# Redesigning a Minibinder Against a Bacterial Thioredoxin Family Protein

The target was a thioredoxin family protein from Bacteria, and the sequence used may be one domain of it. Proteins of this family typically carry out thiol-disulfide exchange through a pair of closely spaced cysteines. All structures and outcomes here were computed, not measured: each verdict on binding rests on how the interface scored in a predicted structure.

Target sequence: MSLAVIKFSSEECGICHKMSFYDKKVAEELGLEFIDVKMQDTTAYRKYRKILLTQYPDKSEMGWPTYIICNSPEGEFQIVGEVKGGHPKGEFRSRLQEVLDSTGNQN

The site included the target's acidic Glu11 and Glu12, then Gly14, Ile15, His17, Lys18, Ser20, Phe21, Tyr22 and Lys25. Gln40 and the stretch from Pro88 to Gly90 completed it. It therefore offered negative charge at one end, aromatic surface in the middle and lysines nearby.

The binder was a 64-residue minibinder with three helices.

Starting sequence: QLNIKFKSKEEEILFRKFFNERFYPGGLTMETLTEEDDEITEQSIYETFYEVFKKRQKRLKELQ

Predicted complex (target, then binder):
């Protein structure tokens, strides 16, 4: 089972761009696939938003950036964690690790 | 000193406004970012935002 991070972002979002210096690298170092969906790419953004809102309708008021950690992002989508907002590199890594720790023991 | 070749003085003025409005809010300061990784420099931050700015200006033009 592989986990992915879906970054919901916008080209207008300064914090999103600041995070881009390290967010993908950190996620990949932790073994996560990284998918950045920008609001301006309406096809991809609507696709992932629809999947998200089908299961979590209260996310209709989601800010940028929002990182959704999930399994099977293209199939049986299941959210296992969330990181809201931008964070320094070390803190971002720690927040992703906490999600992985909470989901890493299947037995 | 920015090493960005602006198309005009008008573009430079618009970019500096774009940068100031998007970079400074929300924490993650120039100092914080440059201390996170020695490959992240002030010049690289300005260049990244300039590429974003250019893409935005193109998109806005296409919407007209």
């Amino acid at each position: 089972m592989s986990l992915a991070v879906i970054k919901f972002s916008s080209e207008e979002c300064g914090i999103c761009h600041k995070m881009s210096f390290y967010d993908k690298k950190v996620a990949e170092e932790l073994g996560l696939e990284f998918i950045d969906v920008k609001m301006q790419d309406t096809t991809a953004y609507r696709k992932y938003r629809k999947i998200l809102l089908t299961q979590y309708p209260d996310k209709s008021e989601m800010g940028w950036p929002t990182y959704i950690i999930c399994n099977s992002p293209e199939g049986e989508f299941q959210i296992v964690g969330e990181v809201k907002g931008g964070h320094p590199k070390g803190e971002f890594r720690s927040r992703l690790q906490e999600v992985l720790d909470s989901t890493g023991n299947q037995n | 000193q920015l090493n960005i070749k602006f198309k005009s003085k008008e573009e430079e003025i618009l970019f500096r406004k774009f940068f100031n409005e998007r970079f400074y809010p929300g924490g993650l300061t120039m100092e914080t970012l440059t201390e996170e990784d020695d490959e992240i420099t002030e010049q690289s931050i300005y260049e990244t935002f300039y590429e974003v700015f250019k893409k935005r200006q193109k998109r806005l033009k296409e919407l007209q």

In its modelled complex, binder Arg22, Lys55, Arg56 and Arg59 formed salt bridges with target Glu11 or Glu12, and binder Asp37 paired with target Lys25. Binder Phe23, Pro25, Gly27 and Leu28 made hydrogen bonds to target Lys18 through their backbones. Binder Ile40, Ile45 and Thr48 lay against target Phe21, while Phe49 and Val52 lay against His17.

## Round 1: Gln57 to Met

Swapping Gln57 to Met in helix 3 was predicted to be severely harmful, so the parent sequence was unchanged. Gln57 had no steady contact with the target, and the model gave no reliable placement for the variant. The contacts do not explain the result.

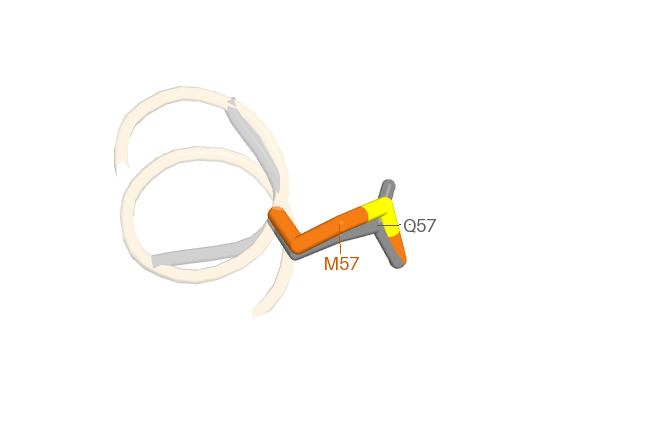
Gln57 to Met laid onto the parent's pose, with the old side chain gray and the new one orange (target residues are blue in these close-ups, but none is near enough to draw here). Here and below, any dashes link polar atoms that lie close in one sampled model; the text follows the consensus of the predictions, so the two can differ.

## Round 2: Arg56 to Asn

With Arg56 in helix 3 swapped to Asn, the design was expected to be a far weaker binder, and the swap was dropped. Arg56 had packed against target Glu12 and formed a salt bridge with it. Asn carries no charge and cannot replace that salt bridge, which may have contributed. No dependable pose was available to test the idea.

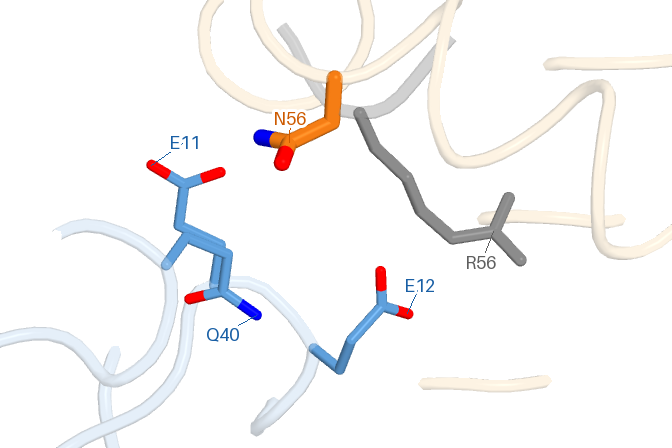
Arg56 to Asn laid onto the parent's pose, near target Glu11, Glu12 and Gln40.

## Round 3: Val52 to Leu

The swap of Val52 to Leu, also in helix 3, was predicted to diminish binding greatly; the parent sequence stayed in place. Val52 had packed against target His17. Leu is also hydrophobic but larger, so the likelier problem was size, although the variant's own interface could not be modelled with confidence.

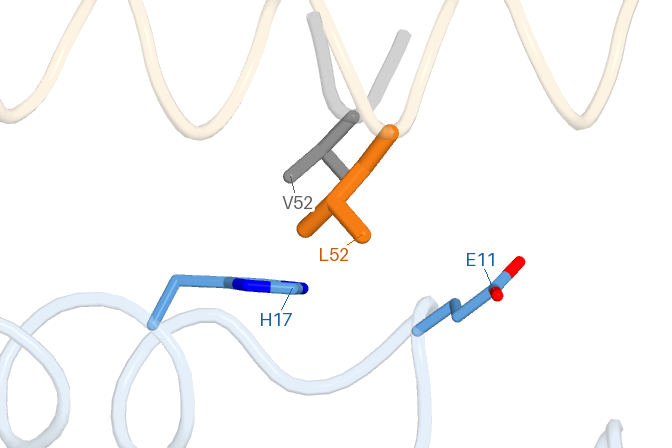
Val52 to Leu laid onto the parent's pose, near target Glu11 and His17.

## Round 4: Arg22 to Phe

Arg22, in helix 1, was swapped to Phe, and the result was expected to be a much weaker binder. The parent sequence was kept. Arg22 had formed a salt bridge with target Glu12. Phe has no charge to offer an acidic residue, a plausible reason for the drop, but the prediction left the new contacts unresolved.

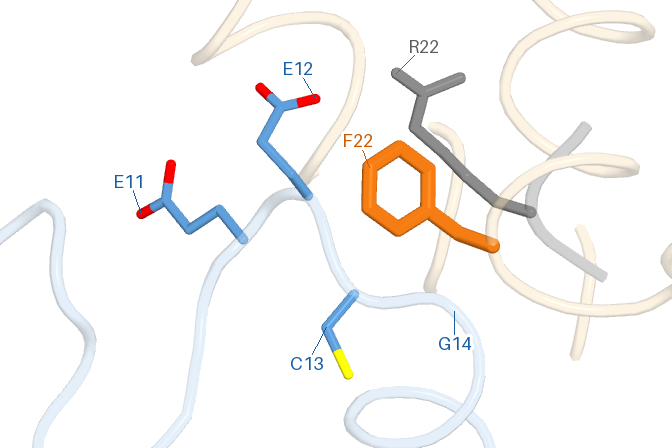
Arg22 to Phe laid onto the parent's pose, near target Glu11, Glu12, Cys13 and Gly14.

## Round 5: Arg22 to Leu

At the same position, Arg22 to Leu was likewise predicted to be very harmful and was not carried forward. Leu is not aromatic, but like Phe it is uncharged and cannot form the salt bridge with target Glu12. Loss of positive charge is therefore an inference that fits both swaps, though again no trustworthy pose emerged.

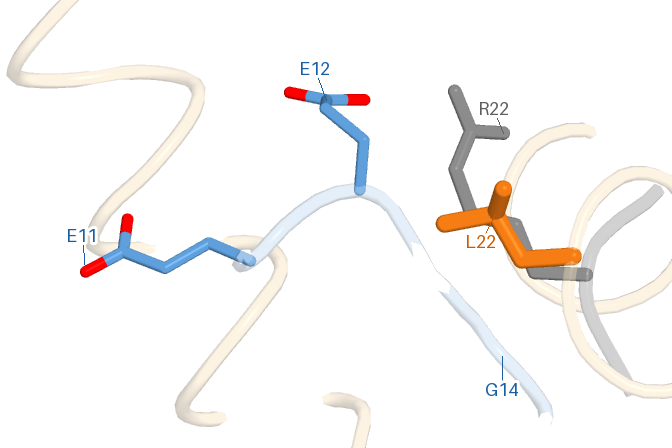
Arg22 to Leu laid onto the parent's pose, near target Glu11, Glu12 and Gly14.

## Round 6: Phe23 to Tyr and Leu28 to Asn

Phe23 in helix 1 became Tyr and Leu28 in the following loop became Asn. Together they were predicted to diminish binding severely, and neither was kept. Both parent residues made backbone hydrogen bonds to target Lys18 and packed against it, and Leu28 also covered Met19, Gly86, His87 and Pro88. Both swaps added polarity to packed positions, which may have hurt. With no confident complex and no single-swap variant, the blame cannot be divided.

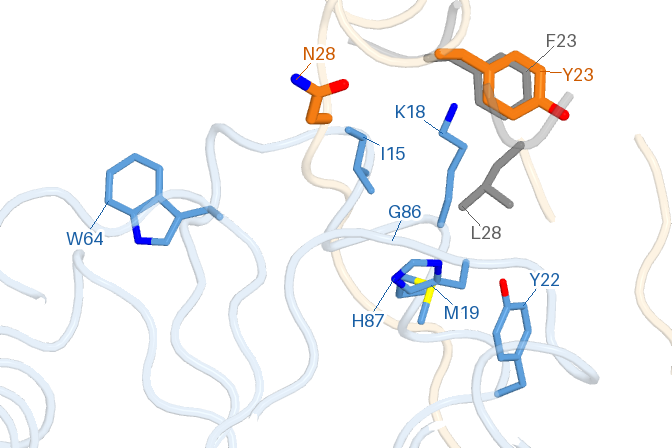
Phe23 to Tyr and Leu28 to Asn laid onto the parent's pose, near target residues including Lys18, Met19, Gly86 and His87.

## Round 7: Phe49 to Tyr

The swap of Phe49 to Tyr in helix 3 was expected to give a far weaker binder, leaving the parent sequence as it was. Phe49 had packed against target His17. Tyr keeps the aromatic ring but adds a polar hydroxyl, which may have suited this packed position poorly. The variant's placement was too uncertain to confirm this.

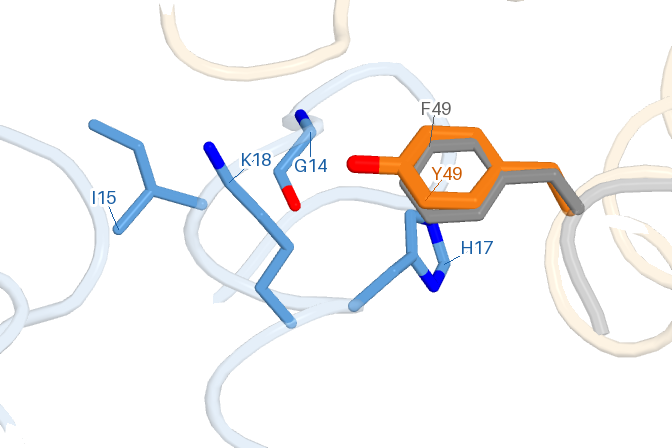
Phe49 to Tyr laid onto the parent's pose, near target Gly14, Ile15, His17 and Lys18.

## Round 8: Glu36 to Gln

Glu36, in helix 2, was swapped to Gln; this was predicted to boost binding, and the variant became the new parent sequence. Glu36 had packed on target Lys89 and hydrogen-bonded to its backbone. Gln36 kept both contacts and also packed on Tyr22 and Pro88. An uncharged side chain probably suits those two neighbors better. Elsewhere, binder Arg22 gained a hydrogen bond to the backbone of target Glu12.

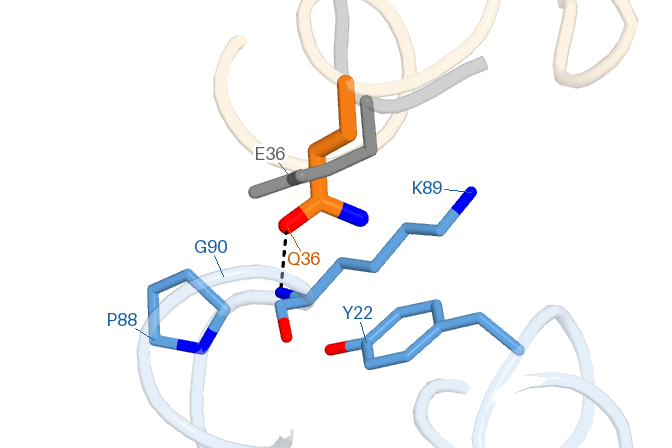
Glu36 to Gln beside target Tyr22, Pro88, Lys89 and Gly90.

## Round 9: Val52 to Ala

Val52 to Ala was predicted to be helpful, and Ala52 was carried forward. The smaller side chain still packed on target His17, while binder Arg56 lost its packing on Glu12 but not its salt bridge. Set beside the poor showing of Leu, the result suggests that limited space favors a small residue here.

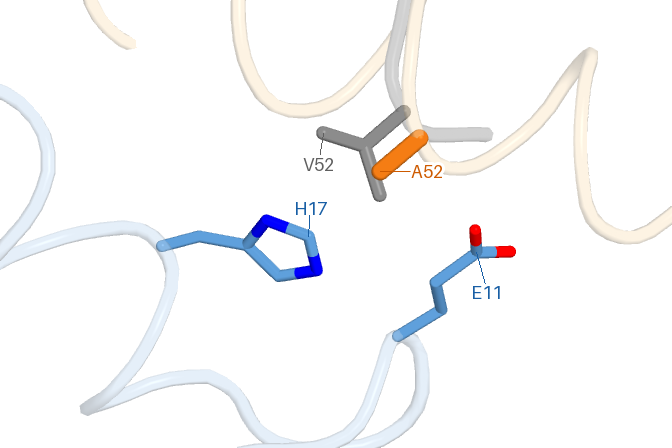
Val52 to Ala beside target Glu11 and His17.

## Round 10: Gly27 to Gln and Ser44 to Ile

Gly27 in the loop became Gln, and Ser44 in helix 3 became Ile. The pair was expected to make a weaker binder, so the parent sequence held. Gln27 preserved the backbone hydrogen bond to target Lys18, and Ile44, like Ser44, only grazed Phe21. Binder Arg56 regained packing on Glu12, while Phe49 lost packing on Lys18. That loss may have mattered, but the two swaps were not separated.

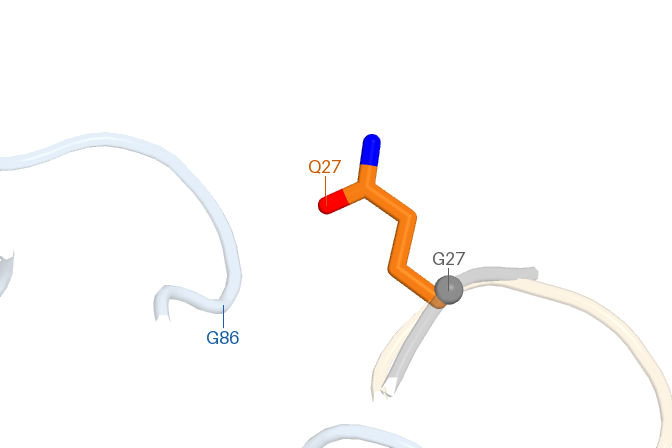
Gly27 to Gln near target Gly86.

## Round 11: Arg56 to Lys

Swapping Arg56 to Lys was predicted to be severely harmful, and Arg56 was retained. It had formed a salt bridge with target Glu12. Lys is also positively charged, so lost charge cannot account for this result as it might for Asn. With no reliable pose, the contacts offer no further explanation.

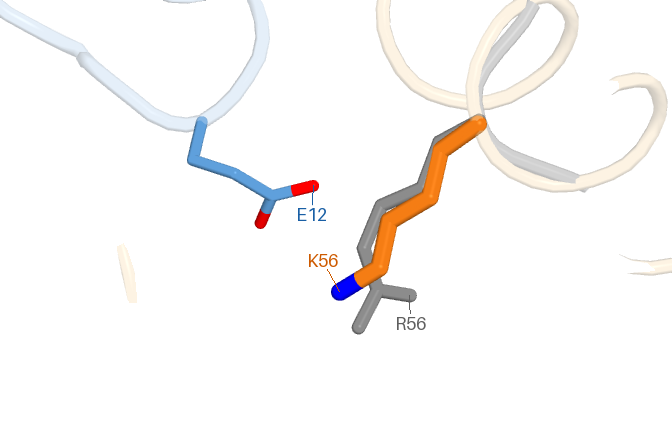
Arg56 to Lys laid onto the parent's pose, near target Glu12.

## Round 12: Gln57 to Met, in the updated parent

Tried again in the updated background, Gln57 to Met was once more expected to yield a much weaker binder, and it was set aside. Gln57 still had no steady target contact, and the variant still lacked a confident placement. The contacts leave this sensitivity unexplained.

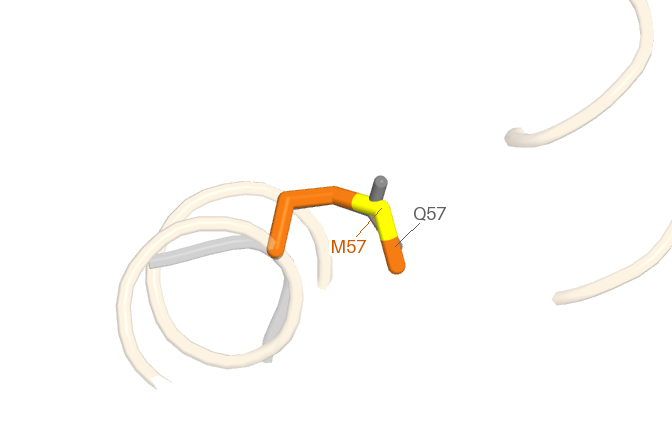
Gln57 to Met laid onto the updated parent's pose, with no target residue near enough to draw.

## Round 13: Thr34 to Leu

Thr34 to Leu, in helix 2, was predicted to boost binding and entered the parent sequence. Neither side chain had a steady target contact, and binder Arg59 even lost its salt bridge with Glu11. The interface therefore does not account for the gain; an effect within the binder itself is possible but was not shown.

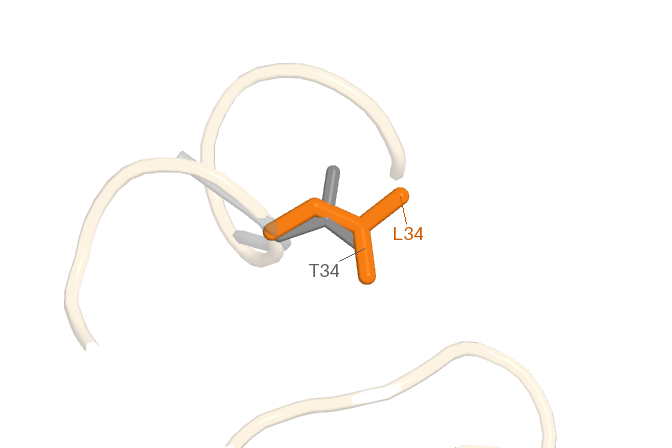
Thr34 to Leu, with no target residue near enough to draw.

## Round 14: Thr32 to Glu and Thr48 to Val

Thr32 in helix 2 became Glu, and Thr48 in helix 3 became Val. The combination was expected to be a stronger binder, and both swaps were kept. Thr32 had only brushed target Pro88, and Glu32 made no steady contact. Val48 packed on His17 as well as Phe21, consistent with a more hydrophobic side chain suiting that surface. In the loop, Gly26 gained a backbone hydrogen bond to Lys18 as Gly27 lost its own, and Leu28 stopped packing on Lys18 and Met19. The gain belongs to the pair, since neither swap was tested alone.

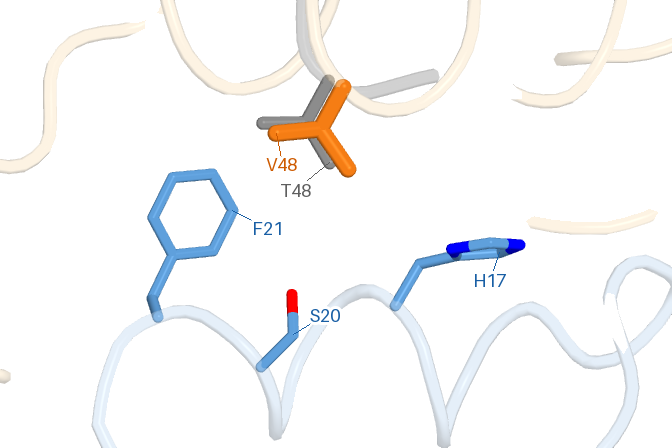
Thr48 to Val beside target His17, Ser20 and Phe21.

## Round 15: Leu33 to Met

Leu33 to Met, in helix 2, was predicted to be harmless, with binding about the same, and the parent sequence kept Leu33. Both side chains packed on target Lys18 and Phe21. Both are hydrophobic and similar in size, which probably explains why the exchange changed so little.

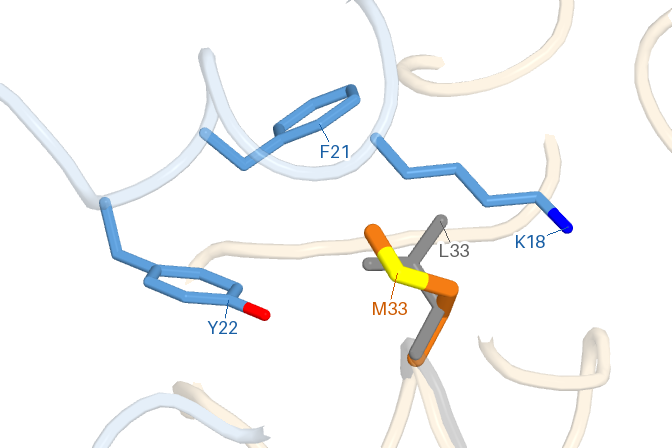
Leu33 to Met beside target Lys18, Phe21 and Tyr22.

## Round 16: Phe49 to Thr

Phe49 to Thr was predicted to diminish binding, so Phe49 remained. Phe49 had packed on target Gly14 and His17; Thr49 kept contact with His17 and added a hydrogen bond to it, but lost Gly14. Binder Arg22 and Phe23 picked up new contacts, while Leu33 lost packing on Lys18, and Val48 and Ala52 lost theirs on His17. The smaller, non-aromatic side chain probably filled this part of the interface less well.

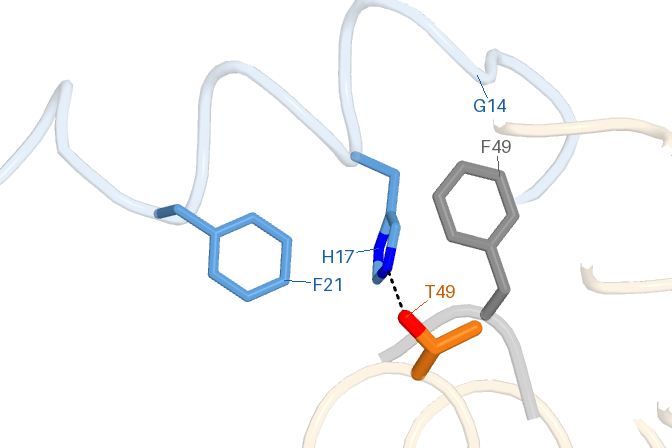
Phe49 to Thr beside target Gly14, His17 and Phe21.

## The final design

The best design was the parent sequence from Round 14, with Glu32, Leu34, Gln36, Val48 and Ala52. It was predicted to be a far stronger binder than the starting design, with a confidently modelled interface.

Final sequence: QLNIKFKSKEEEILFRKFFNERFYPGGLTMEELLEQDDEITEQSIYEVFYEAFKKRQKRLKELQ

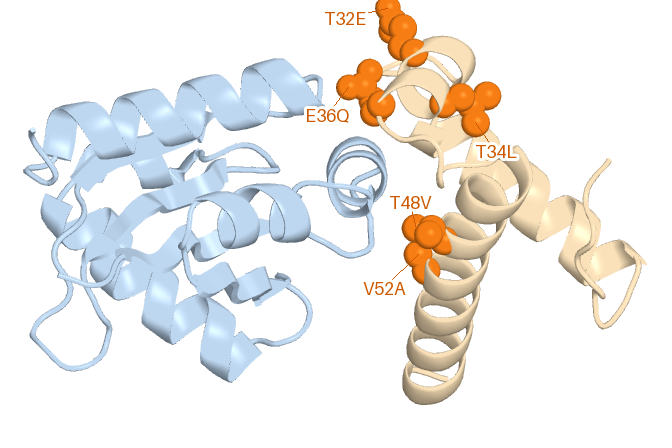
The whole final complex, with the target pale blue, the binder pale orange and the side chains that differ from the start shown as orange spheres.

## What this target wants from a binder

The predictions favor positive charge facing target Glu11 and Glu12. Arg22 should stay charged, since Phe and Leu both fared badly. Arg56 should stay Arg specifically, because even Lys was predicted to be very harmful. Lys55 and Arg59 also formed salt bridges there, as Asp37 did with target Lys25 and Lys89, but these three positions were never varied.

Around target His17 and Phe21, the predictions favor hydrophobic side chains of the right size: Phe at 49, rather than Tyr or Thr; Ala at 52, with Leu to be avoided; and Leu or Met at 33. Val at 48 looks suitable, though it was tested only alongside Glu32. At 36, uncharged Gln was favored over Glu beside Tyr22, Pro88 and Lys89.

Near target Lys18, the binder's loop backbone supplied hydrogen bonds. Keeping Phe23 and Leu28 is the cautious choice, as is keeping Gly27 and Ser44, although each pair was changed only together. Finally, contacts are not the whole story: Gln57 tolerated no change to Met in either background, and Leu34 was predicted to help, yet neither position steadily touched the target.